Interviewer: An aspartate juts from a helix at this site on the target, a VOC domain-containing protein. The binder is an antibody Fv.

The target sequence: MNIARLDHLVLTVTDIQRSCDFYERVLGFGITSFEENRKALTFGNQKINLHEAGKEFEPKAKAPIPGSADLCFIAKEPLDDVVTHLRNLAIPIEEGPVVCTGATSSILSVYIRDPDENLIEISNEIKK

The starting Fv: VH: QITLKESGPTLVKPTQTLTLTCTVSGFSLTRNSIHWIRQPPGKALEWLGVIILKTPNVYNAAFMSRLTITKDNSKNQVVLTMNNMDPVDTATYYCARADRLLLALAYWGQGTLVTVSS VL: DIQMTQSPSSLSASVGDRVTITCKASQDIYKFEAWYQQKPGKAPKLLIYDGKYRVTGVPDRFSGSGYGTDFTFTISSLQPEDIATYFCQQNFTGARTFGQGTKLEIK

Predicted complex (target, then binder):
């Protein structure tokens, strides 16, 4: 068995529009609609589908709880510019800059919170 | 209101272990890192270490062999432990927190003087 | 650890003078540099962050500039209350080291 990549995941949120507004404004994600009333966040070659808590589409996770996610995104921008962007939007940086372990290399990261208090890590890969 | 206050012994004998407590209020230790800094009398500020949230603590290389920083979130306390104290370790010890927008150390305790002598 | 080399170590100037203090990082720290003022018997006070921005309430005679490795702190017109020791700090990564400090005195 050889899995190539994670294609998408589902994030359960308290308010779909609030989350869409946050991810578009703060992370530059695209917002798409599909299957009439479904929303997805898009970035690169990937997506995150959104479920509203208490109105999740079936089949669903056993415990679809807002605020249960810890997500890391690799930014194309230098982290210096990421920090400037977050500051201009008045988004508190909970931790960082700090060196962490990424999937393929060390990463330089800052940490923020989304509207449901999910932990969002924004990182650059560190090259030798 | 964000406050930090250092407490612990003011006199320690050479070779003993120093334990200092930073008690915080107005913010949560589960979401904020705490730094320790010291200043020998009349000398420069020396950054000692930081207790970080998601990653291992970072320590100044000059002190890392004898420093440990721990915390108790329920008591709002961060604890600095420094082994094998020497008279050159006589200093005022501060705990501090960064501002989340400025990323620099905006919040400092008043400091506590620790004297190491026989 | 990243080293912050601050100069001069001491400085004497007259009221109204322009004062300049420099700080050099041993590697690229981008904009992540800060300046602190410390008066005798007090904790340091943050004045400048990201190498150039004043904290709210800091008088505009204080300024900073620089990026990368070379940073400068300036007092445009020295006032009697500016007698203090000034420190730079890198806050990019690793150990958040301070410069050696500059003791500023009035002639």
């Amino acid at each position: 068995m050889n899995i190539a990549r994670l294609d998408h995941l589902v994030l359960t949120v308290t308010d779909i529009q609030r989350s869409c507004d946050f991810y578009e404004r703060v992370l530059g994600f695209g917002i798409t609609s599909f299957e009439e009333n479904r929303k997805a966040l898009t970035f690169g070659n990937q997506k995150i589908n959104l479920h509203e808590a208490g109105k999740e589409f079936e089949p669903k996770a056993k415990a679809p709880i807002p605020g249960s996610a810890d997500l890391c995104f690799i930014a194309k921008e230098p982290l210096d510019d990421v920090v400037t962007h977050l500051r201009n939007l008045a988004i508190p940086i909970e931790e960082g800059p700090v060196v962490c372990t990424g999937a393929t290399s060390s990463i330089l990261s800052v940490y923020i919170r989304d509207p449901d208090e999910n932990l969002i890590e924004i990182s650059n890969e560190i090259k030798k | 209101q964000i406050t930090l206050k250092e407490s612990g012994p003011t006199l320690v004998k050479p070779t003993q272990t120093l334990t200092l407590t930073c008690t915080v209020s107005g913010f949560s230790l589960t979401r904020n890192s705490i730094h320790w800094i010291r200043q020998p009398p009349g000398k420069a500020l020396e950054w000692l270490g930081v207790i970080i949230l998601k990653t291992p603590n970072v320590y100044n290389a000059a002190f890392m062999s004898r420093l440990t920083i721990t915390k108790d979130n329920s008591k709002n306390q961060v604890v600095l432990t420094m082994n094998n104290m020497d008279p050159v370790d006589t200093a005022t010890y501060y705990c501090a927190r960064a501002d989340r927008l400025l990323l620099a150390l905006a919040y400092w305790g008043q400091g506590t003087l620790v004297t190491v002598s026989s | 650890d990243i080293q912050m080399t601050q100069s001069p170590s001491s400085l004497s100037a007259s009221v109204g003078d322009r004062v300049t203090i420099t700080c050099k990082a041993s590697q690229d720290i981008y904009k992540f540099e800060a300046w602190y003022q410390q008066k005798p018997g007090k904790a340091p006070k943050l004045l400048i962050y990201d190498g150039k921005y004043r904290v709210t309430g800091v008088p505009d005679r204080f300024s900073g500039s620089g990026y990368g490795t070379d940073f400068t702190f300036t007092i445009s017109s020295l006032q009697p209350e500016d007698i203090a020791t000034y420190f730079c700090q890198q806050n990019f990564t690793g150990a958040r080291t301070f410069g050696q400090g500059t003791k500023l005195e009035i002639k």

How do they meet?

Designer: The structures, like every effect on binding, come from computational prediction rather than measurement. Binder residues carry HC or LC, for heavy or light chain, and unprefixed residues are the target's. Numbering is sequential along each chain.

That aspartate is D80. The light chain faces its helix, with LC D50 forming a salt bridge to R87. The heavy chain follows the loop through I93, E94 and E95.

Interviewer: What happens with LC Y30L and LC K31S together?

Designer: Predicted binding is improved, and this design becomes the baseline. In CDR-L1, the leucine rests against D80, which the tyrosine only grazed. The serine gives up the lysine's salt bridge to D80 and hydrogen bond to T84, but it hydrogen-bonds to D80 and removes a positive charge near R87. Either replacement could be responsible.

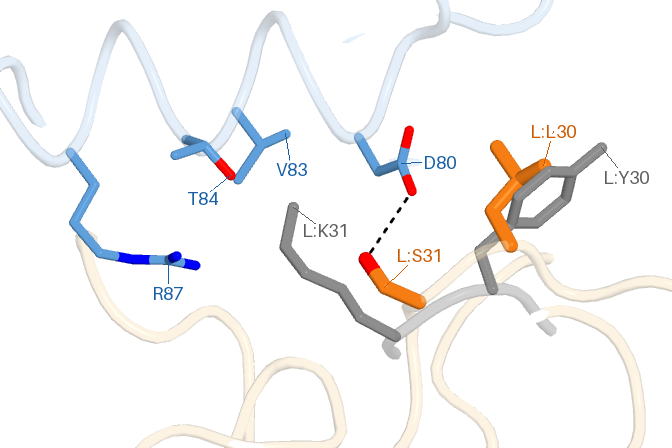
LC Y30L and LC K31S near D80, T84 and R87, with old side chains gray, new ones orange and target residues blue. The close-ups each come from a single predicted structure, whose polar contacts are dashed; the text follows the consensus of the predictions, so the two can differ.

Interviewer: And HC L101E, in CDR-H3?

Designer: Computed binding goes down sharply, so the leucine stays. The backbone hydrogen bond to R87 survives, but the packing against R87 and A90 disappears, and the glutamate forms no salt bridge in return. This spot seems to need nonpolar contact.

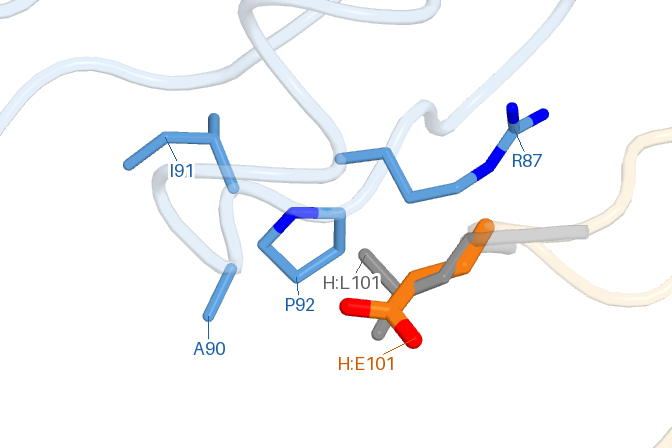
HC L101E beside target R87 and A90.

Interviewer: What about HC K54H, in CDR-H2?

Designer: It comes out ahead in the prediction and is carried forward. Histidine keeps the backbone hydrogen bond to E95 and the contacts with Y111 and L119. It adds a hydrogen bond to E94 and lies against E95, which HC T55 now also hydrogen-bonds. A compact polar ring appears to suit this acidic stretch.

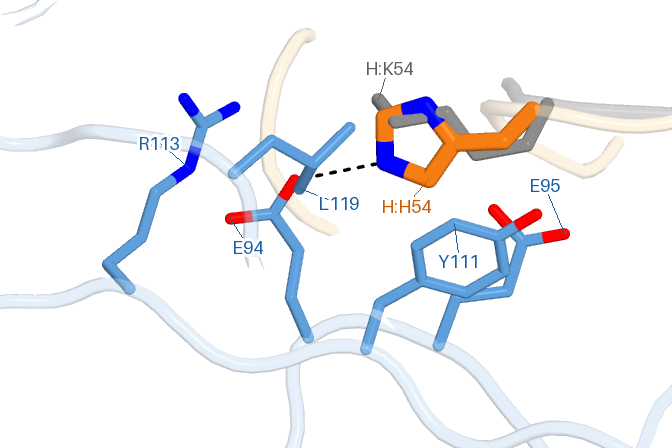
HC K54H among target E94, E95, Y111 and L119.

Interviewer: How does LC L30R fare?

Designer: Predicted affinity decreases, and the baseline stands. Arginine gains a salt bridge to D80 and a hydrogen bond to N124, but LC S31 loses its hydrogen bonds to D80 and LC Y67 its packing there. Disturbing the neighbours may cost more than the charge pair earns.

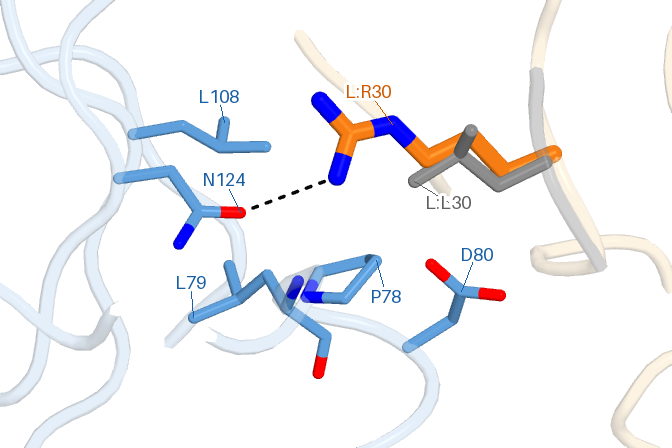
LC L30R with target D80 and N124.

Interviewer: And LC S31F, next door?

Designer: Predicted binding is essentially unchanged, so serine remains. Phenylalanine drops the hydrogen bonds to D80 but still touches it and reaches V83, while LC T93 meets V99. The added packing plausibly offsets the lost polar contacts.

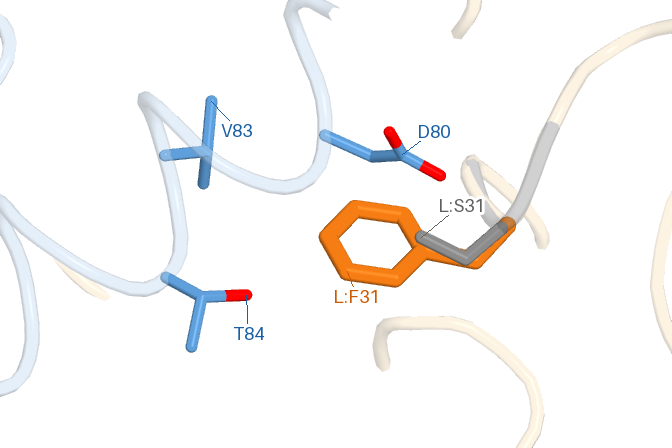
LC S31F near target D80 and V83.

Interviewer: What does HC H54F do?

Designer: It is predicted to weaken binding, and histidine is kept. Phenylalanine sits against E94, E95, Y111 and L119 without the hydrogen bonds to either glutamate. HC R100 gains a salt bridge to E94, but HC R31 and HC L53 lose some packing. Histidine's polarity probably matters as well as its shape.

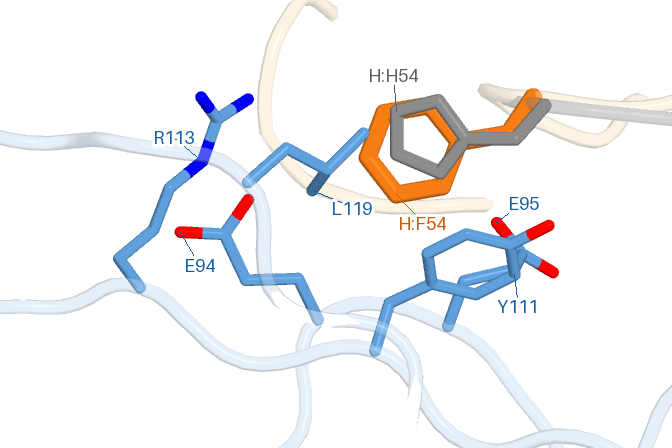
HC H54F among target E94, E95, Y111 and L119.

Interviewer: Suppose HC R31H is paired with LC Y49W?

Designer: That design falls far behind in the prediction, and neither replacement is kept. In CDR-H1, salt bridges to E94 and E117 give way to a hydrogen bond to E94. Tryptophan leans on R87 as tyrosine did, while LC S31 loses its backbone hydrogen bond to D80. The lost salt bridges are a likely cause, though the pairing leaves that open.

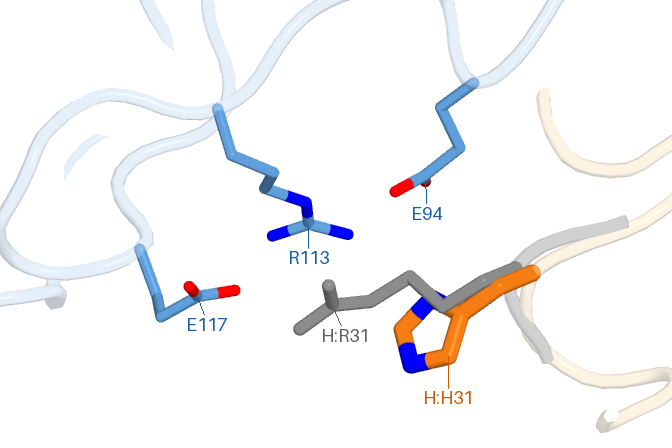
HC R31H facing target E94, R113 and E117.

Interviewer: And HC L101I with LC L30R?

Designer: Predicted binding is reduced, so both leucines stay. Isoleucine keeps A90 and the backbone hydrogen bond to R87, but its packing shifts from R87 to P92. Arginine again pairs with D80 as LC S31 loses its hydrogen bonds. Since LC L30R is unfavorable alone, the isoleucine's own effect is unclear.

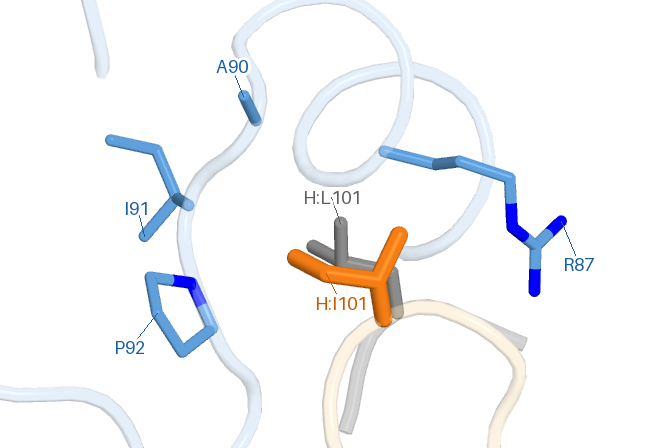
HC L101I beside target R87, A90 and P92.

Interviewer: What comes of HC L103D with LC L30I?

Designer: Predicted affinity decreases steeply, and the pair is dropped. The Fv is modelled in a different pose, with the aspartate forming a salt bridge to R25 and the isoleucine against D21, E24 and R25. HC L103 normally covers V83 and I93, and burying a charge on that greasy patch may be what displaces the binder.

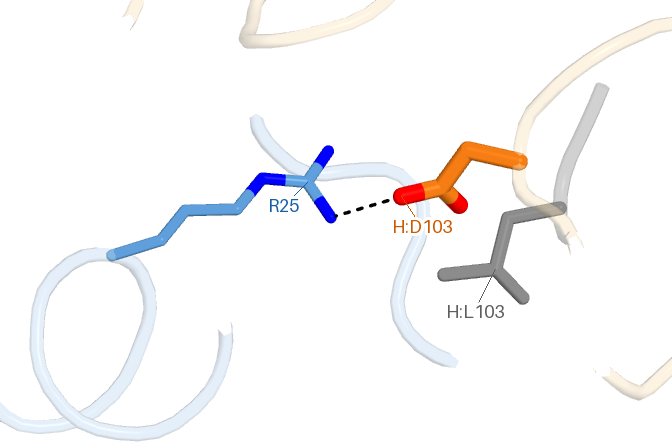
HC L103D and target R25, with the old binder laid onto the new pose.

Interviewer: How about LC F32V?

Designer: Computed binding goes down by a wide margin, so phenylalanine stays. Its ring spans L79, D80, V83 and P97, linking helix and loop. Valine is presumably too short for that, but this design cannot be placed reliably on the target, so its contacts are unknown.

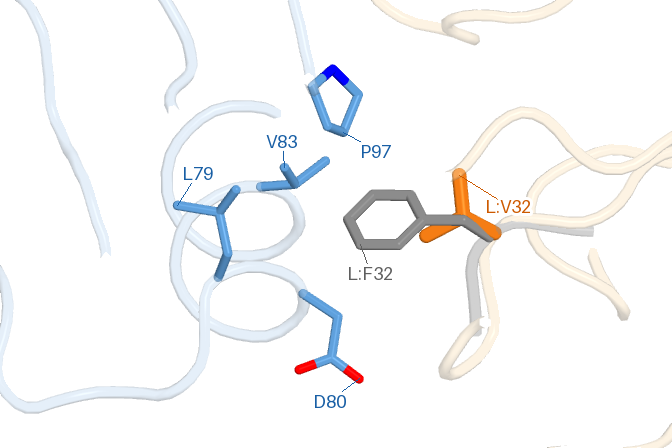
LC F32V with target L79, D80, V83 and P97.

Interviewer: And HC I52L?

Designer: Predicted affinity increases, and leucine joins the baseline. It keeps the contact with E95 and also reaches V98, perhaps because it branches farther from the backbone. HC T55 adds a backbone hydrogen bond to E95 and LC T93 touches V99, although HC L53 no longer packs against E95.

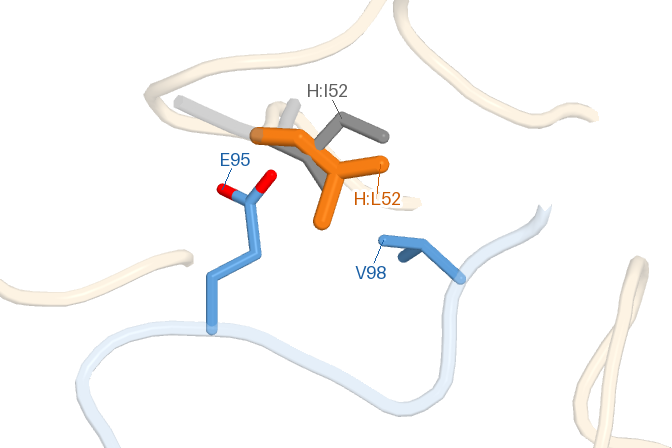
HC I52L beside target E95 and V98.

Interviewer: What does LC Y49N do, in the framework?

Designer: It comes out behind in the prediction and is set aside. Tyrosine lies against R87, whereas asparagine scarcely reaches it. HC L101 also loses its packing there, as LC T93 does at V99. The ring seems to help hold the target's arginine in place.

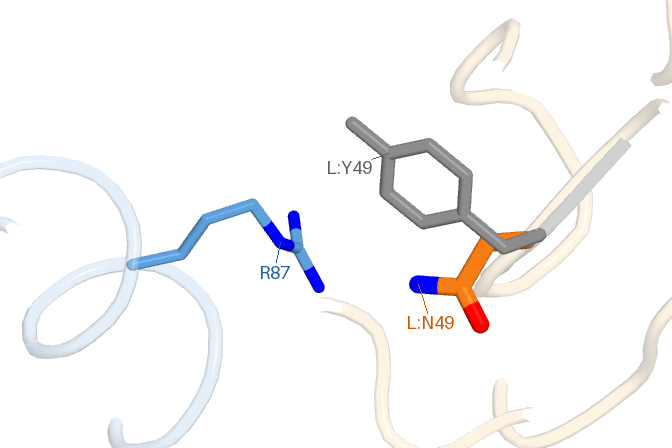
LC Y49N next to target R87.

Interviewer: How do HC R100Q and LC N91Y fare together?

Designer: Computed binding goes up, and both are carried forward. The contacts don't explain why. Glutamine keeps the arginine's packing against P92 and I93 and its main-chain hydrogen bond with I93. LC 91 only brushes P97 either way, and LC T93 loses touch with V99.

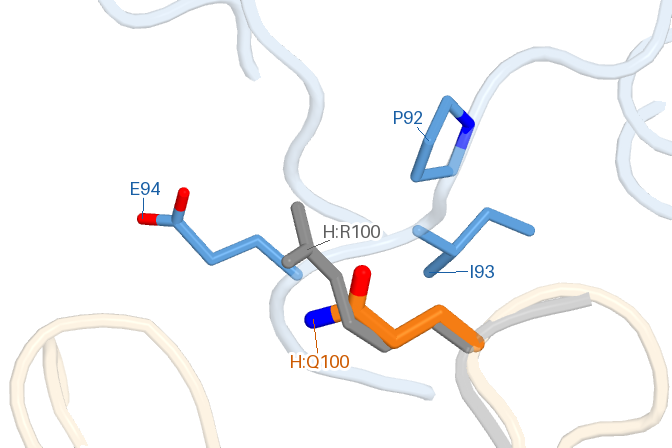
HC R100Q along target P92, I93 and E94.

Interviewer: What about LC L30Q?

Designer: The prediction is about level, so leucine remains. Glutamine still rests on D80 and adds a hydrogen bond to its backbone, while HC T55 meets Y111. The position apparently tolerates a neutral polar side chain.

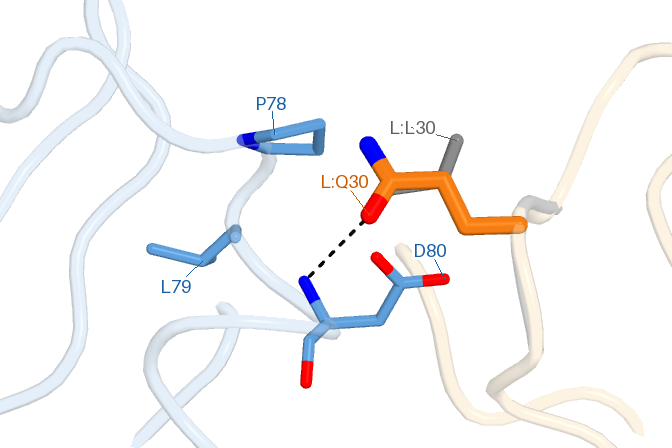
LC L30Q near target P78, L79 and D80.

Interviewer: And LC F32Y?

Designer: Predicted binding is reduced, and the baseline holds. Tyrosine hydrogen-bonds to the backbone of L79 and D80, but it no longer packs against L79, and LC S31 loses its packing and backbone hydrogen bond at D80. The hydroxyl may crowd an already snug fit.

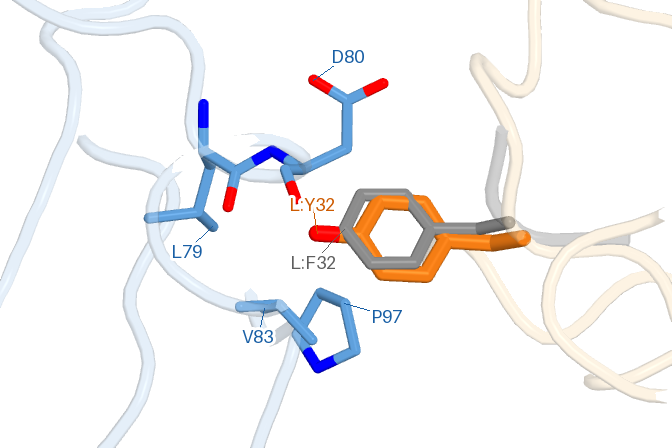
LC F32Y with target L79, D80, V83 and P97.

Interviewer: What happens with LC S31R plus LC F92W?

Designer: The pair is predicted to weaken binding and is not kept. Arginine trades the serine's contacts for a salt bridge to D80 and a hydrogen bond to T84. Tryptophan, in CDR-L3, touches P97 as well as L108. However, packing is lost between HC L52 and V98, HC L101 and R87, and LC F32 and L79, suggesting that extra bulk at either position unsettles the wider interface.

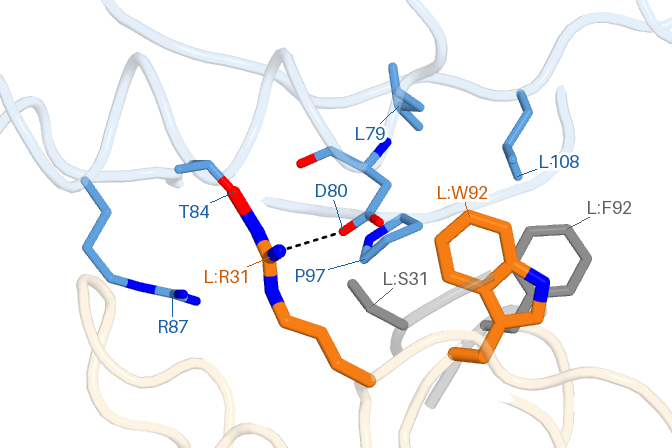
LC S31R and LC F92W with target D80, T84, P97 and L108.

Interviewer: Which design is best overall?

Designer: The one combining HC I52L, HC K54H and HC R100Q with LC Y30L, LC K31S and LC N91Y. It comes out far ahead of the start in the prediction, with a confidently modelled interface.

Its sequence: VH: QITLKESGPTLVKPTQTLTLTCTVSGFSLTRNSIHWIRQPPGKALEWLGVILLHTPNVYNAAFMSRLTITKDNSKNQVVLTMNNMDPVDTATYYCARADQLLLALAYWGQGTLVTVSS VL: DIQMTQSPSSLSASVGDRVTITCKASQDILSFEAWYQQKPGKAPKLLIYDGKYRVTGVPDRFSGSGYGTDFTFTISSLQPEDIATYFCQQYFTGARTFGQGTKLEIK

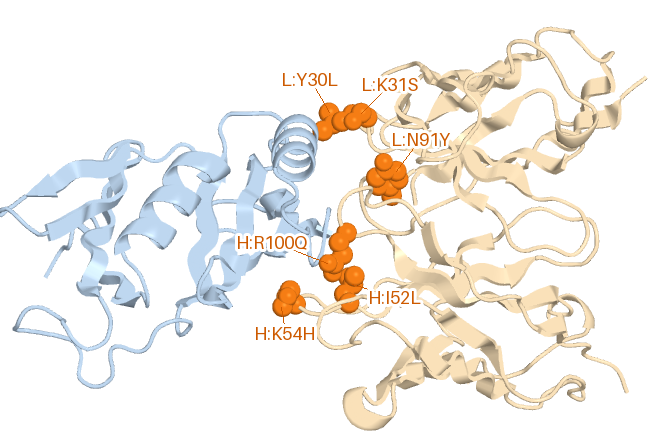
The whole final complex, with the target pale blue, the binder pale orange and side chains that differ from the start as orange spheres.

Interviewer: So what does this target want from a binder?

Designer: The predictions favor well-fitted nonpolar contact along the helix: phenylalanine at LC 32 between L79, V83 and P97, leucine at HC 103 over V83 and I93, and HC L101 with LC Y49 against R87. Around D80 they favor neutral residues, leucine or glutamine at LC 30 and serine or phenylalanine at LC 31. Around E94 and E95 they favor arginine at HC 31 for salt bridges, histidine at HC 54 for hydrogen bonds, and leucine at HC 52 to reach V98.

They argue against acidic replacements for the CDR-H3 leucines at HC 101 and HC 103, small side chains at LC 32 or LC 49, and arginine beside D80, where each new salt bridge comes with the loss of neighbouring contacts.